# Reshaping a minibinder for a DUF4336 protein

The target is a DUF4336 domain-containing protein from Alphaproteobacteria.

Target sequence: MRKSRLRLDHDLAGAAPEPWAGEIEQRVVPGAGGFREVAFFHQPSRSLLLTDLVQNLEPGKLPPLVRPLARLAGVTAPEGGTPAYLRALLRLRRRDAAEAARQMLAWQPERVIFAHGAWFELDGTAALRRALSWLLR

Starting binder: EELTVDFVRRDDDGRVVEAVALVLDEDRGTATAYRYVLDPETGKFEERRYDLTSDQFMDLGVELLQGADDGWFFVRSEVRN

The predicted pose of the binder on its target:
Amino acid sequence: MRKSRLRLDHDLAGAAPEPWAGEIEQRVVPGAGGFREVAFFHQPSRSLLLTDLVQNLEPGKLPPLVRPLARLAGVTAPEGGTPAYLRALLRLRRRDAAEAARQMLAWQPERVIFAHGAWFELDGTAALRRALSWLLR
Amino acid sequence: EELTVDFVRRDDDGRVVEAVALVLDEDRGTATAYRYVLDPETGKFEERRYDLTSDQFMDLGVELLQGADDGWFFVRSEVRN
């Protein structure tokens, strides 16, 4: 398989860090069916870390058969979005999910990173607002 | 309040061969990574603990989230009081 481990192994060695309260904030995005996503905001870099809530799949990088499925799921670049099945779960907790989304926008992220597709490297607040517009109205 | 985020790495056969648990205590401003690596000779996972700065927590989180080509999968996140 691969031999290389996490890129940061040697960077993790060193003296214990001083506590840094206030540099990472978090908010839970709740949904039905046990769905919970914890969003993390890193204040020094103004980066928002998500997992599955926002995806931004570039159509040109998808197999041709997969492209229409990704469009139907609502997760194609450049706007991105939340997959349809997840939107259904979040709508069942809409008030709380929308409140979490407003908090994420209030953090004013410059970057938004997530697990699937091209992350928002610039103008993250505006991009996030577009990707979550279905929830925010 | 204490947050955990769990990731596993699977080999080509789908077996879990590595895991990372990220533990964040927002109020105290601390983060810890617990890394578990399977020792194929004993069949047990060996644990290592890393105390992280906020920058290291962010960089590690990004690496794990972008690690699908390396076999990394997000498993779950939890909040404990």

All structures and outcomes here are computational predictions about the binding interface, not measurements.

## Trial 1: L65R

Problem: Leu65, on the binder's helix, rests against target Leu49, Thr51 and Ala115. Can arginine take its place?

Solution: The change is predicted to be severely damaging, and no reliable bound arrangement emerges. This largely nonpolar patch probably cannot accommodate a long, charged side chain.

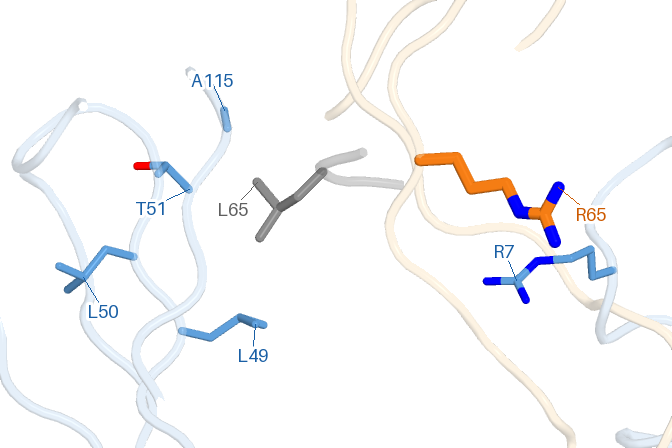
L65R laid onto the earlier pose, with the old side chain gray, the new one orange, and target residues including Leu49, Thr51 and Ala115 blue. Dashes in these pictures mark polar contacts in a single prediction; only those that persist from model to model count as bonds in the text.

## Trial 2: L3Y/D51H

Problem: On the binder's strands, Leu3 touches target Gln26 and Val38, while Asp51 touches target Pro17. What do tyrosine and histidine do here?

Solution: The pair is predicted to improve binding and becomes the current lead. Tyrosine adds target Val28 and Phe40, and histidine keeps the proline contact. The broader ring may cover more nonpolar surface, though neither change is tested alone.

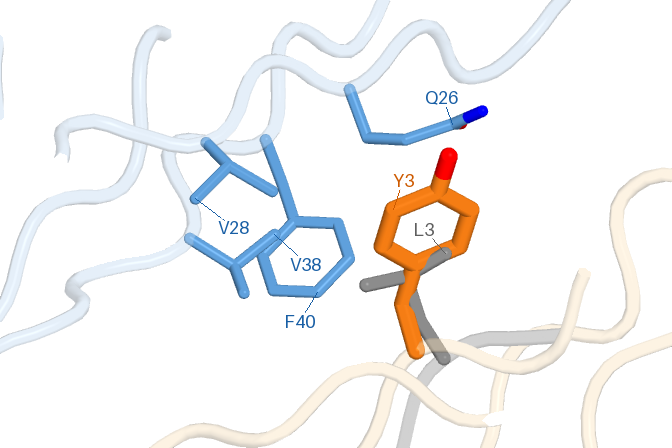
L3Y with target Gln26, Val28, Val38 and Phe40.

## Trial 3: L52W

Problem: Leu52, on the binder's fourth strand, only grazes target Leu8, Pro17 and Trp20. Is there room for tryptophan?

Solution: This variant is far less likely to bind, by the model, which cannot place it with confidence. Light contact apparently does not guarantee space for a bulky ring.

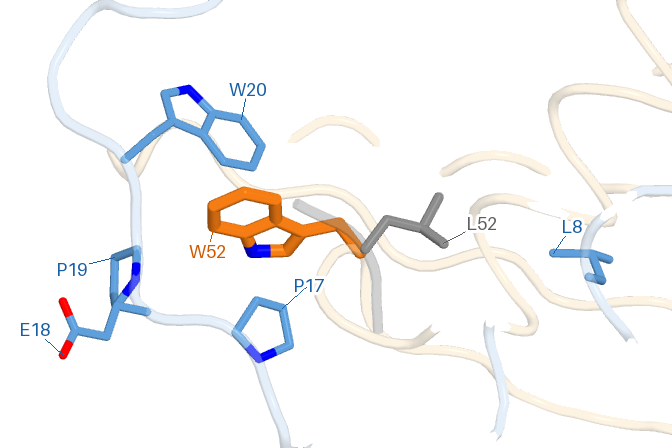
L52W laid onto the earlier pose, near target Leu8, Pro17 and Trp20.

## Trial 4: V5A

Problem: Val5, on the binder's first strand, leans on target Phe40. Is alanine enough?

Solution: It comes out behind in the prediction. Alanine makes no lasting target contact, probably because its lone methyl group falls short of the ring.

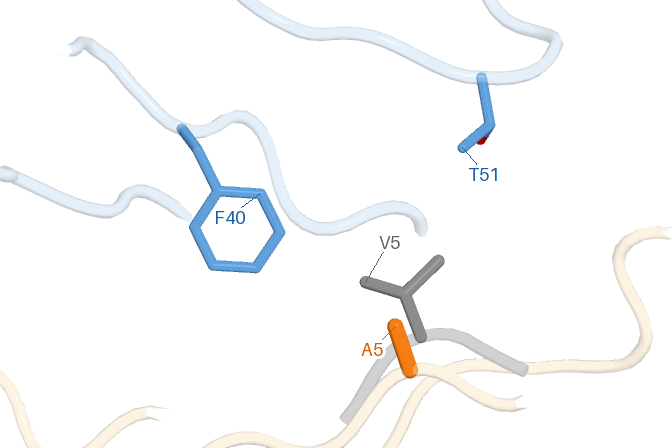
V5A with target Phe40 and Thr51.

## Trial 5: S54L

Problem: Ser54 starts the binder's helix, nestling against target Trp20, Glu23 and Ile24 and hydrogen bonding to Glu23 and His42. How does leucine fare?

Solution: It is predicted to impair binding sharply. Leucine touches the same packing partners but loses the hydrogen bonds, suggesting that serine's small size and hydroxyl suit this spot.

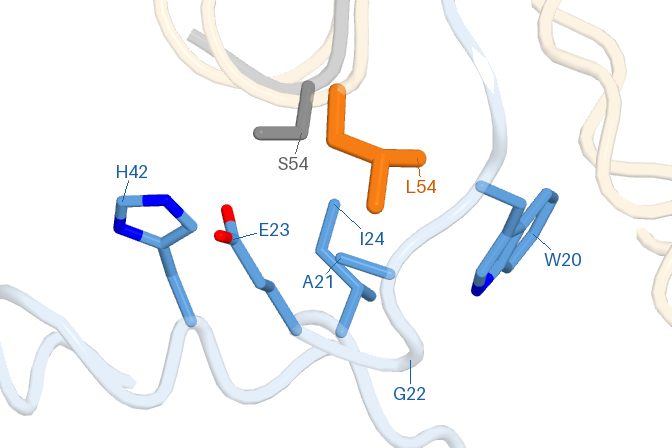
S54L with target Trp20, Glu23, Ile24 and His42.

## Trial 6: S54N/L60I

Problem: Binder Ser54 bonds to target Glu23 and His42, and Leu60, further along the helix, contacts target Leu8. What about a polar asparagine alongside an isoleucine?

Solution: The pair falls far behind in the prediction. Isoleucine adds target Leu6, while asparagine touches target Trp20 and Ile24 without serine's hydrogen bonds. Polarity may need the proper geometry, although isoleucine could share the blame.

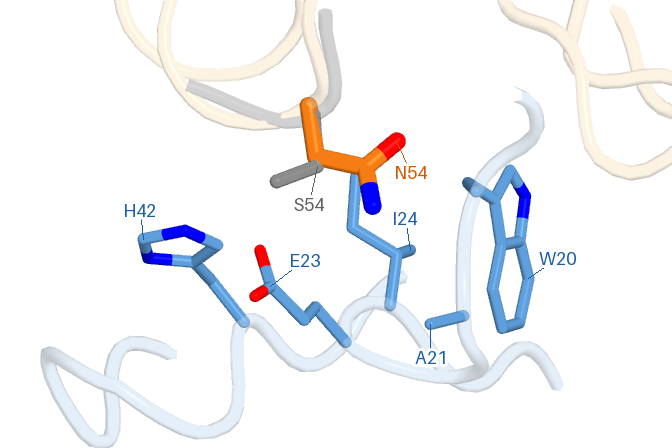
S54N with target Trp20, Glu23, Ile24 and His42.

## Trial 7: D55E/G61S

Problem: On the binder's helix, Asp55 hydrogen bonds to target His42 near the similarly charged target Glu23, and Gly61 brushes target Leu49. What if both grow?

Solution: Together the changes are predicted to be advantageous, and both join the current lead. Glutamate only skims His42, while serine settles against Leu49. Eased repulsion, a filled gap or a steadier helix could each contribute.

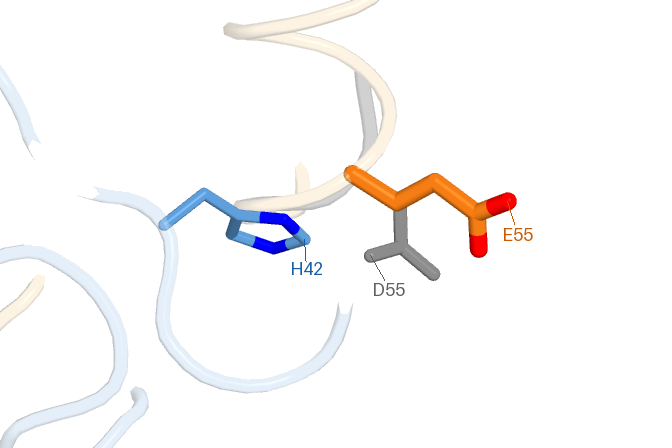
D55E with target His42.

## Trial 8: F57L/F74V

Problem: Phe57, on the binder's helix, meets target Ile24 and Phe40. Phe74, on its fifth strand, meets target Thr51 and Asp52. Can smaller hydrophobic residues substitute?

Solution: Binding becomes much less likely, by the model. Leucine keeps only Ile24 and valine only Thr51, and binder Ser61 and Leu65 lose target Leu49. The rings probably fill space that smaller groups leave open.

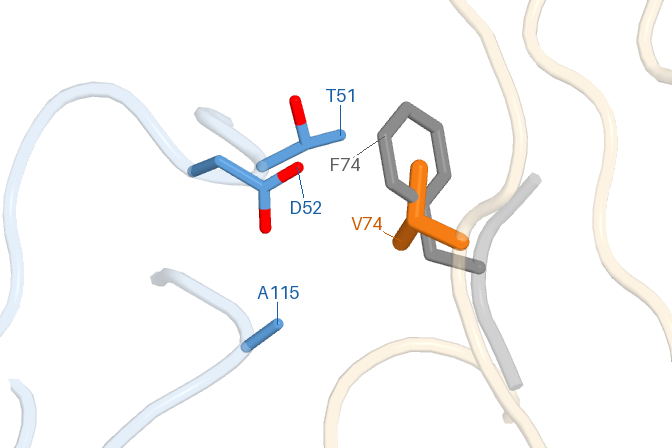
F74V with target Thr51, Asp52 and Ala115.

## Trial 9: A31L/F57L

Problem: Ala31, on the binder's third strand, touches target Trp20, and binder Phe57 covers target Ile24 and Phe40. What happens with leucine at both?

Solution: The combination is predicted to be highly damaging. Binder Leu31 gains Ile24, but Leu57 hardly reaches it and loses Phe40. Binder Gly29 also loses its backbone hydrogen bond with target Trp20. Both F57L variants fare poorly, pointing to the ring without isolating it.

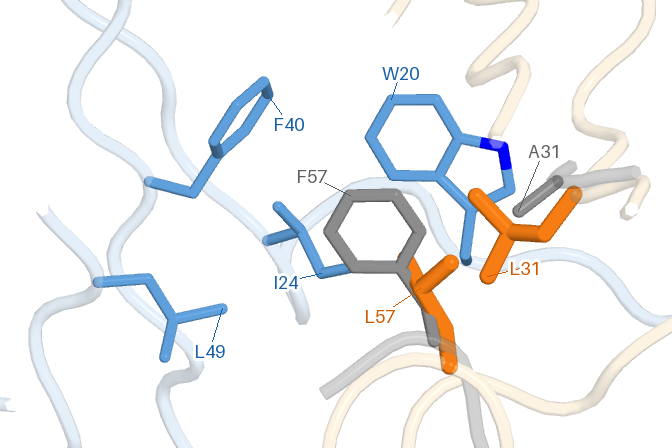
A31L/F57L with target Trp20, Ile24, Phe40 and Leu49.

## Trial 10: A31V/V62L

Problem: Binder Ala31 sits against target Trp20, and Val62, on the binder's helix, against target Ile113 and Trp119. How does extra bulk fare?

Solution: The pair is predicted to impair binding. Both positions keep their partners, while binder Ser54 slips off target Trp20. Crowding is plausible, but the contacts give no clear explanation.

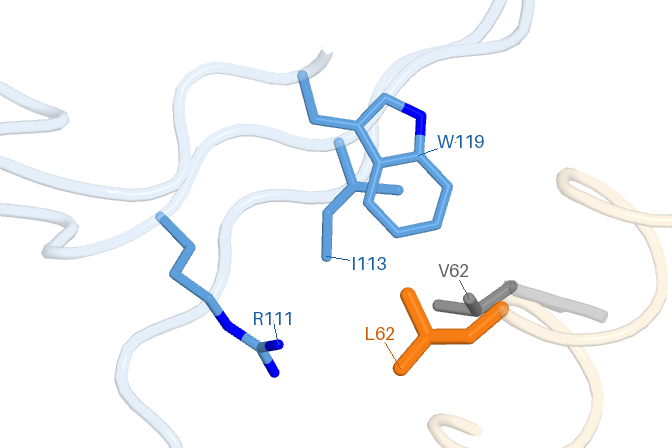
V62L with target Arg111, Ile113 and Trp119.

## Trial 11: V5A/E18Q

Problem: Binder Val5 contacts target Phe40, and Glu18, on the binder's second strand, lightly touches target Ser4 and Leu6. What if one shrinks and the other loses its charge?

Solution: The prediction puts this variant far behind the current lead. Alanine again loses Phe40, and glutamine just brushes Ser4. V5A probably contributes, given trial 4, while glutamine's share is uncertain.

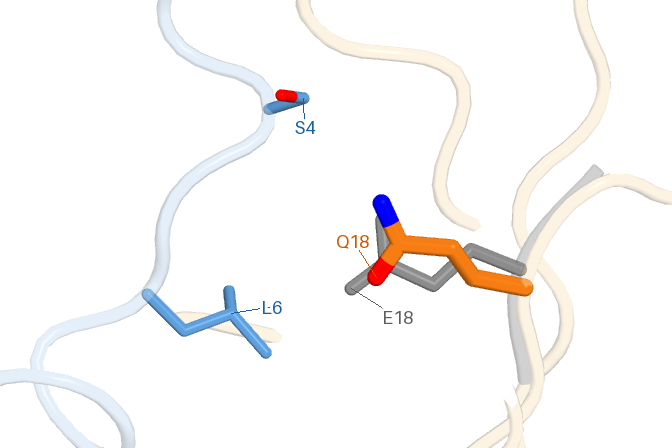
E18Q with target Ser4 and Leu6.

## Trial 12: V5L

Problem: Binder Val5 still rests on target Phe40. What does the longer leucine do?

Solution: It comes out ahead in the prediction and enters the current lead. The partner remains Phe40, so the gain may reflect a snugger fit. With alanine behind and leucine ahead, hydrophobic reach seems to matter here.

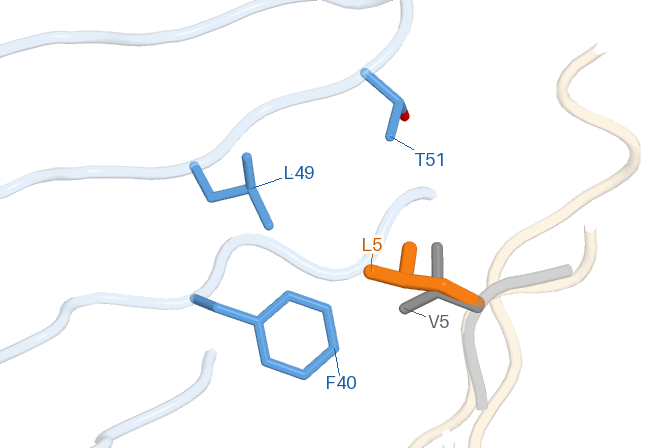
V5L with target Phe40, Leu49 and Thr51.

## Trial 13: R9M/V20F

Problem: On the binder's strands, Arg9 grazes target Arg2 and Ser4, and Val20 grazes target Leu6. Do methionine and phenylalanine make a difference?

Solution: They are predicted to be tolerated, without benefit, so the current lead stays. Methionine skims Arg2 and phenylalanine reaches target Leu8, but binder Arg35 loses its salt bridge to target Asp9, and the helix loses contacts with target Leu6. Gains and losses may cancel.

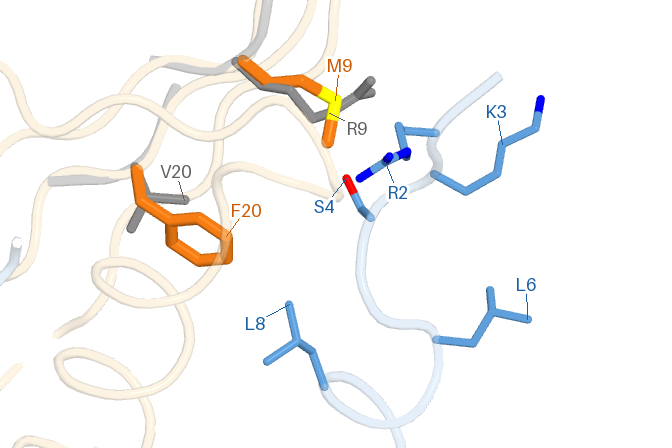
R9M/V20F with target Arg2, Ser4, Leu6 and Leu8.

## Trial 14: D12N

Problem: Asp12, in a binder loop, has no consistent target contact in the current lead. Does its charge matter?

Solution: Predicted binding is essentially unchanged, and the change is not kept. Asparagine finds no steady partner either, which likely explains the indifference.

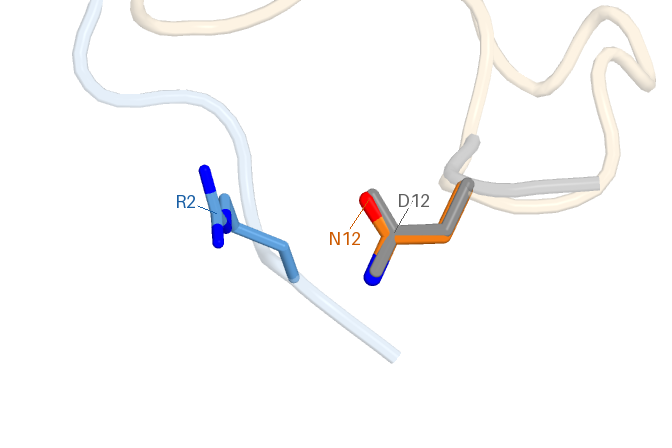
D12N with target Arg2.

## Trial 15: F74M

Problem: Binder Phe74 lies against target Thr51 and Asp52. Can flexible methionine do the same job?

Solution: The swap is predicted to be damaging. Methionine retains only Thr51, and binder Ser77 stops packing against target Val38. A flat, rigid ring seems to cover this surface better.

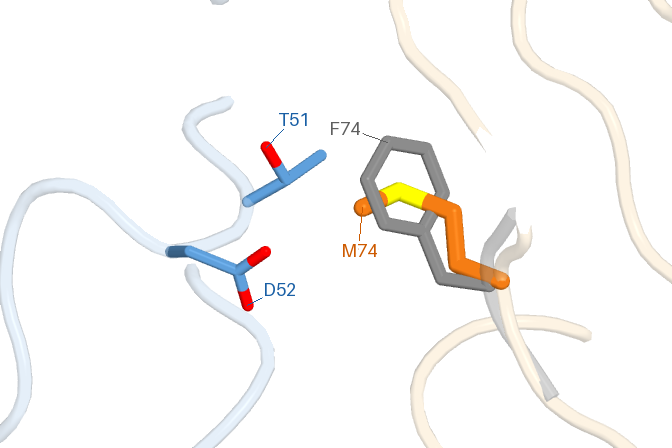
F74M with target Thr51 and Asp52.

## Trial 16: Y3H/D70L

Problem: Binder Tyr3 spans target Gln26, Val38 and Phe40, while Asp70, on the binder's helix, has no regular target partner. How do histidine and leucine compare?

Solution: They are predicted to impair binding greatly. Histidine keeps the same partners, leucine finds none, and binder Val79 loses target Val28. These modest shifts do not explain so large a drop.

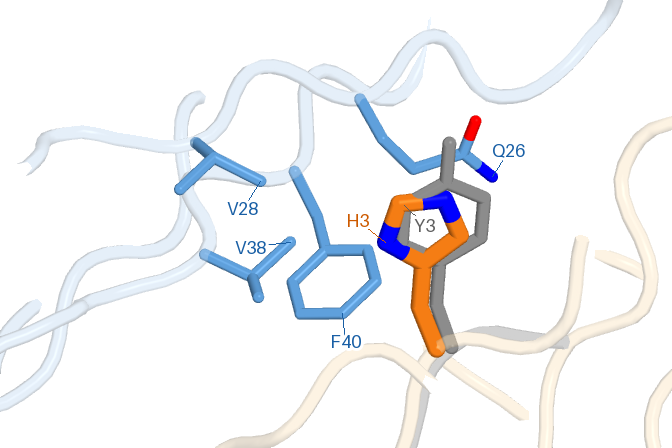
Y3H with target Gln26, Val28, Val38 and Phe40.

## Trial 17: L60I/L65V

Problem: Binder Leu60 contacts target Leu8, and binder Leu65 contacts target Leu49 and Ala115. Can similar hydrophobic residues stand in?

Solution: The variant is much less likely to bind, by the model, and yields no trustworthy complex to inspect. Both replacements branch next to the backbone, which helices tend to disfavor, and valine has less reach. Either effect could be responsible.

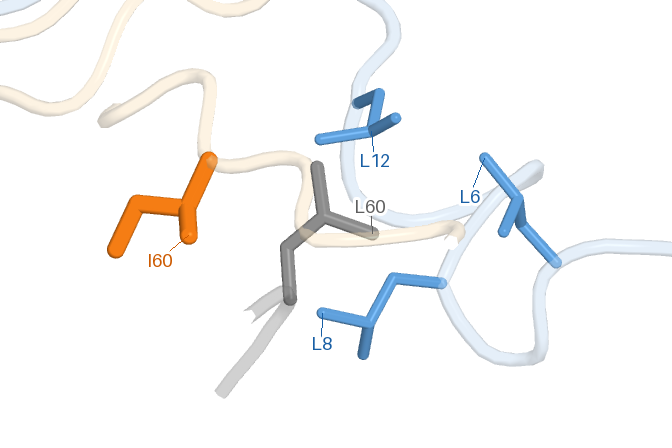
L60I laid onto the earlier pose, near target Leu6, Leu8 and Leu12.

## The resulting design

The best design, from trial 12, carries L3Y/V5L/D51H/D55E/G61S. It comes out far ahead of the start in the prediction, with a confidently modelled interface.

Final binder: EEYTLDFVRRDDDGRVVEAVALVLDEDRGTATAYRYVLDPETGKFEERRYHLTSEQFMDLSVELLQGADDGWFFVRSEVRN

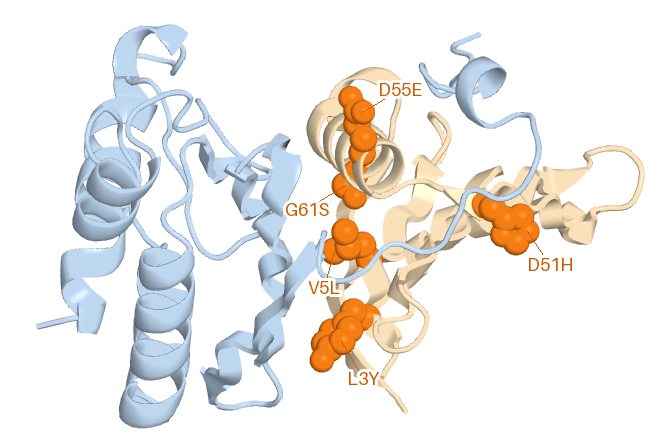
The final complex, with the target pale blue, the binder pale orange and the changed side chains as orange spheres.

## What this target wants

The predictions favor generous hydrophobic coverage around target Phe40, supplied by binder Tyr3, Leu5, Leu24 and Phe57. Leucine beats shorter side chains at binder position 5, while the case for large rings at 3 and 57 rests on paired changes. They also favor binder Leu65 against target Leu49 and Ala115, and binder Phe74 over target Thr51 and Asp52.

Elsewhere they favor small residues, especially binder Ser54 with its hydrogen bonds to target Glu23 and His42. Binder Ala31 and Val62 may be best left compact, and Glu55 and Ser61 are favored as a pair.

On the binder, the predictions argue against arginine at 65, tryptophan at 52, larger side chains at 54, and trimming the hydrophobic residues that carry the interface.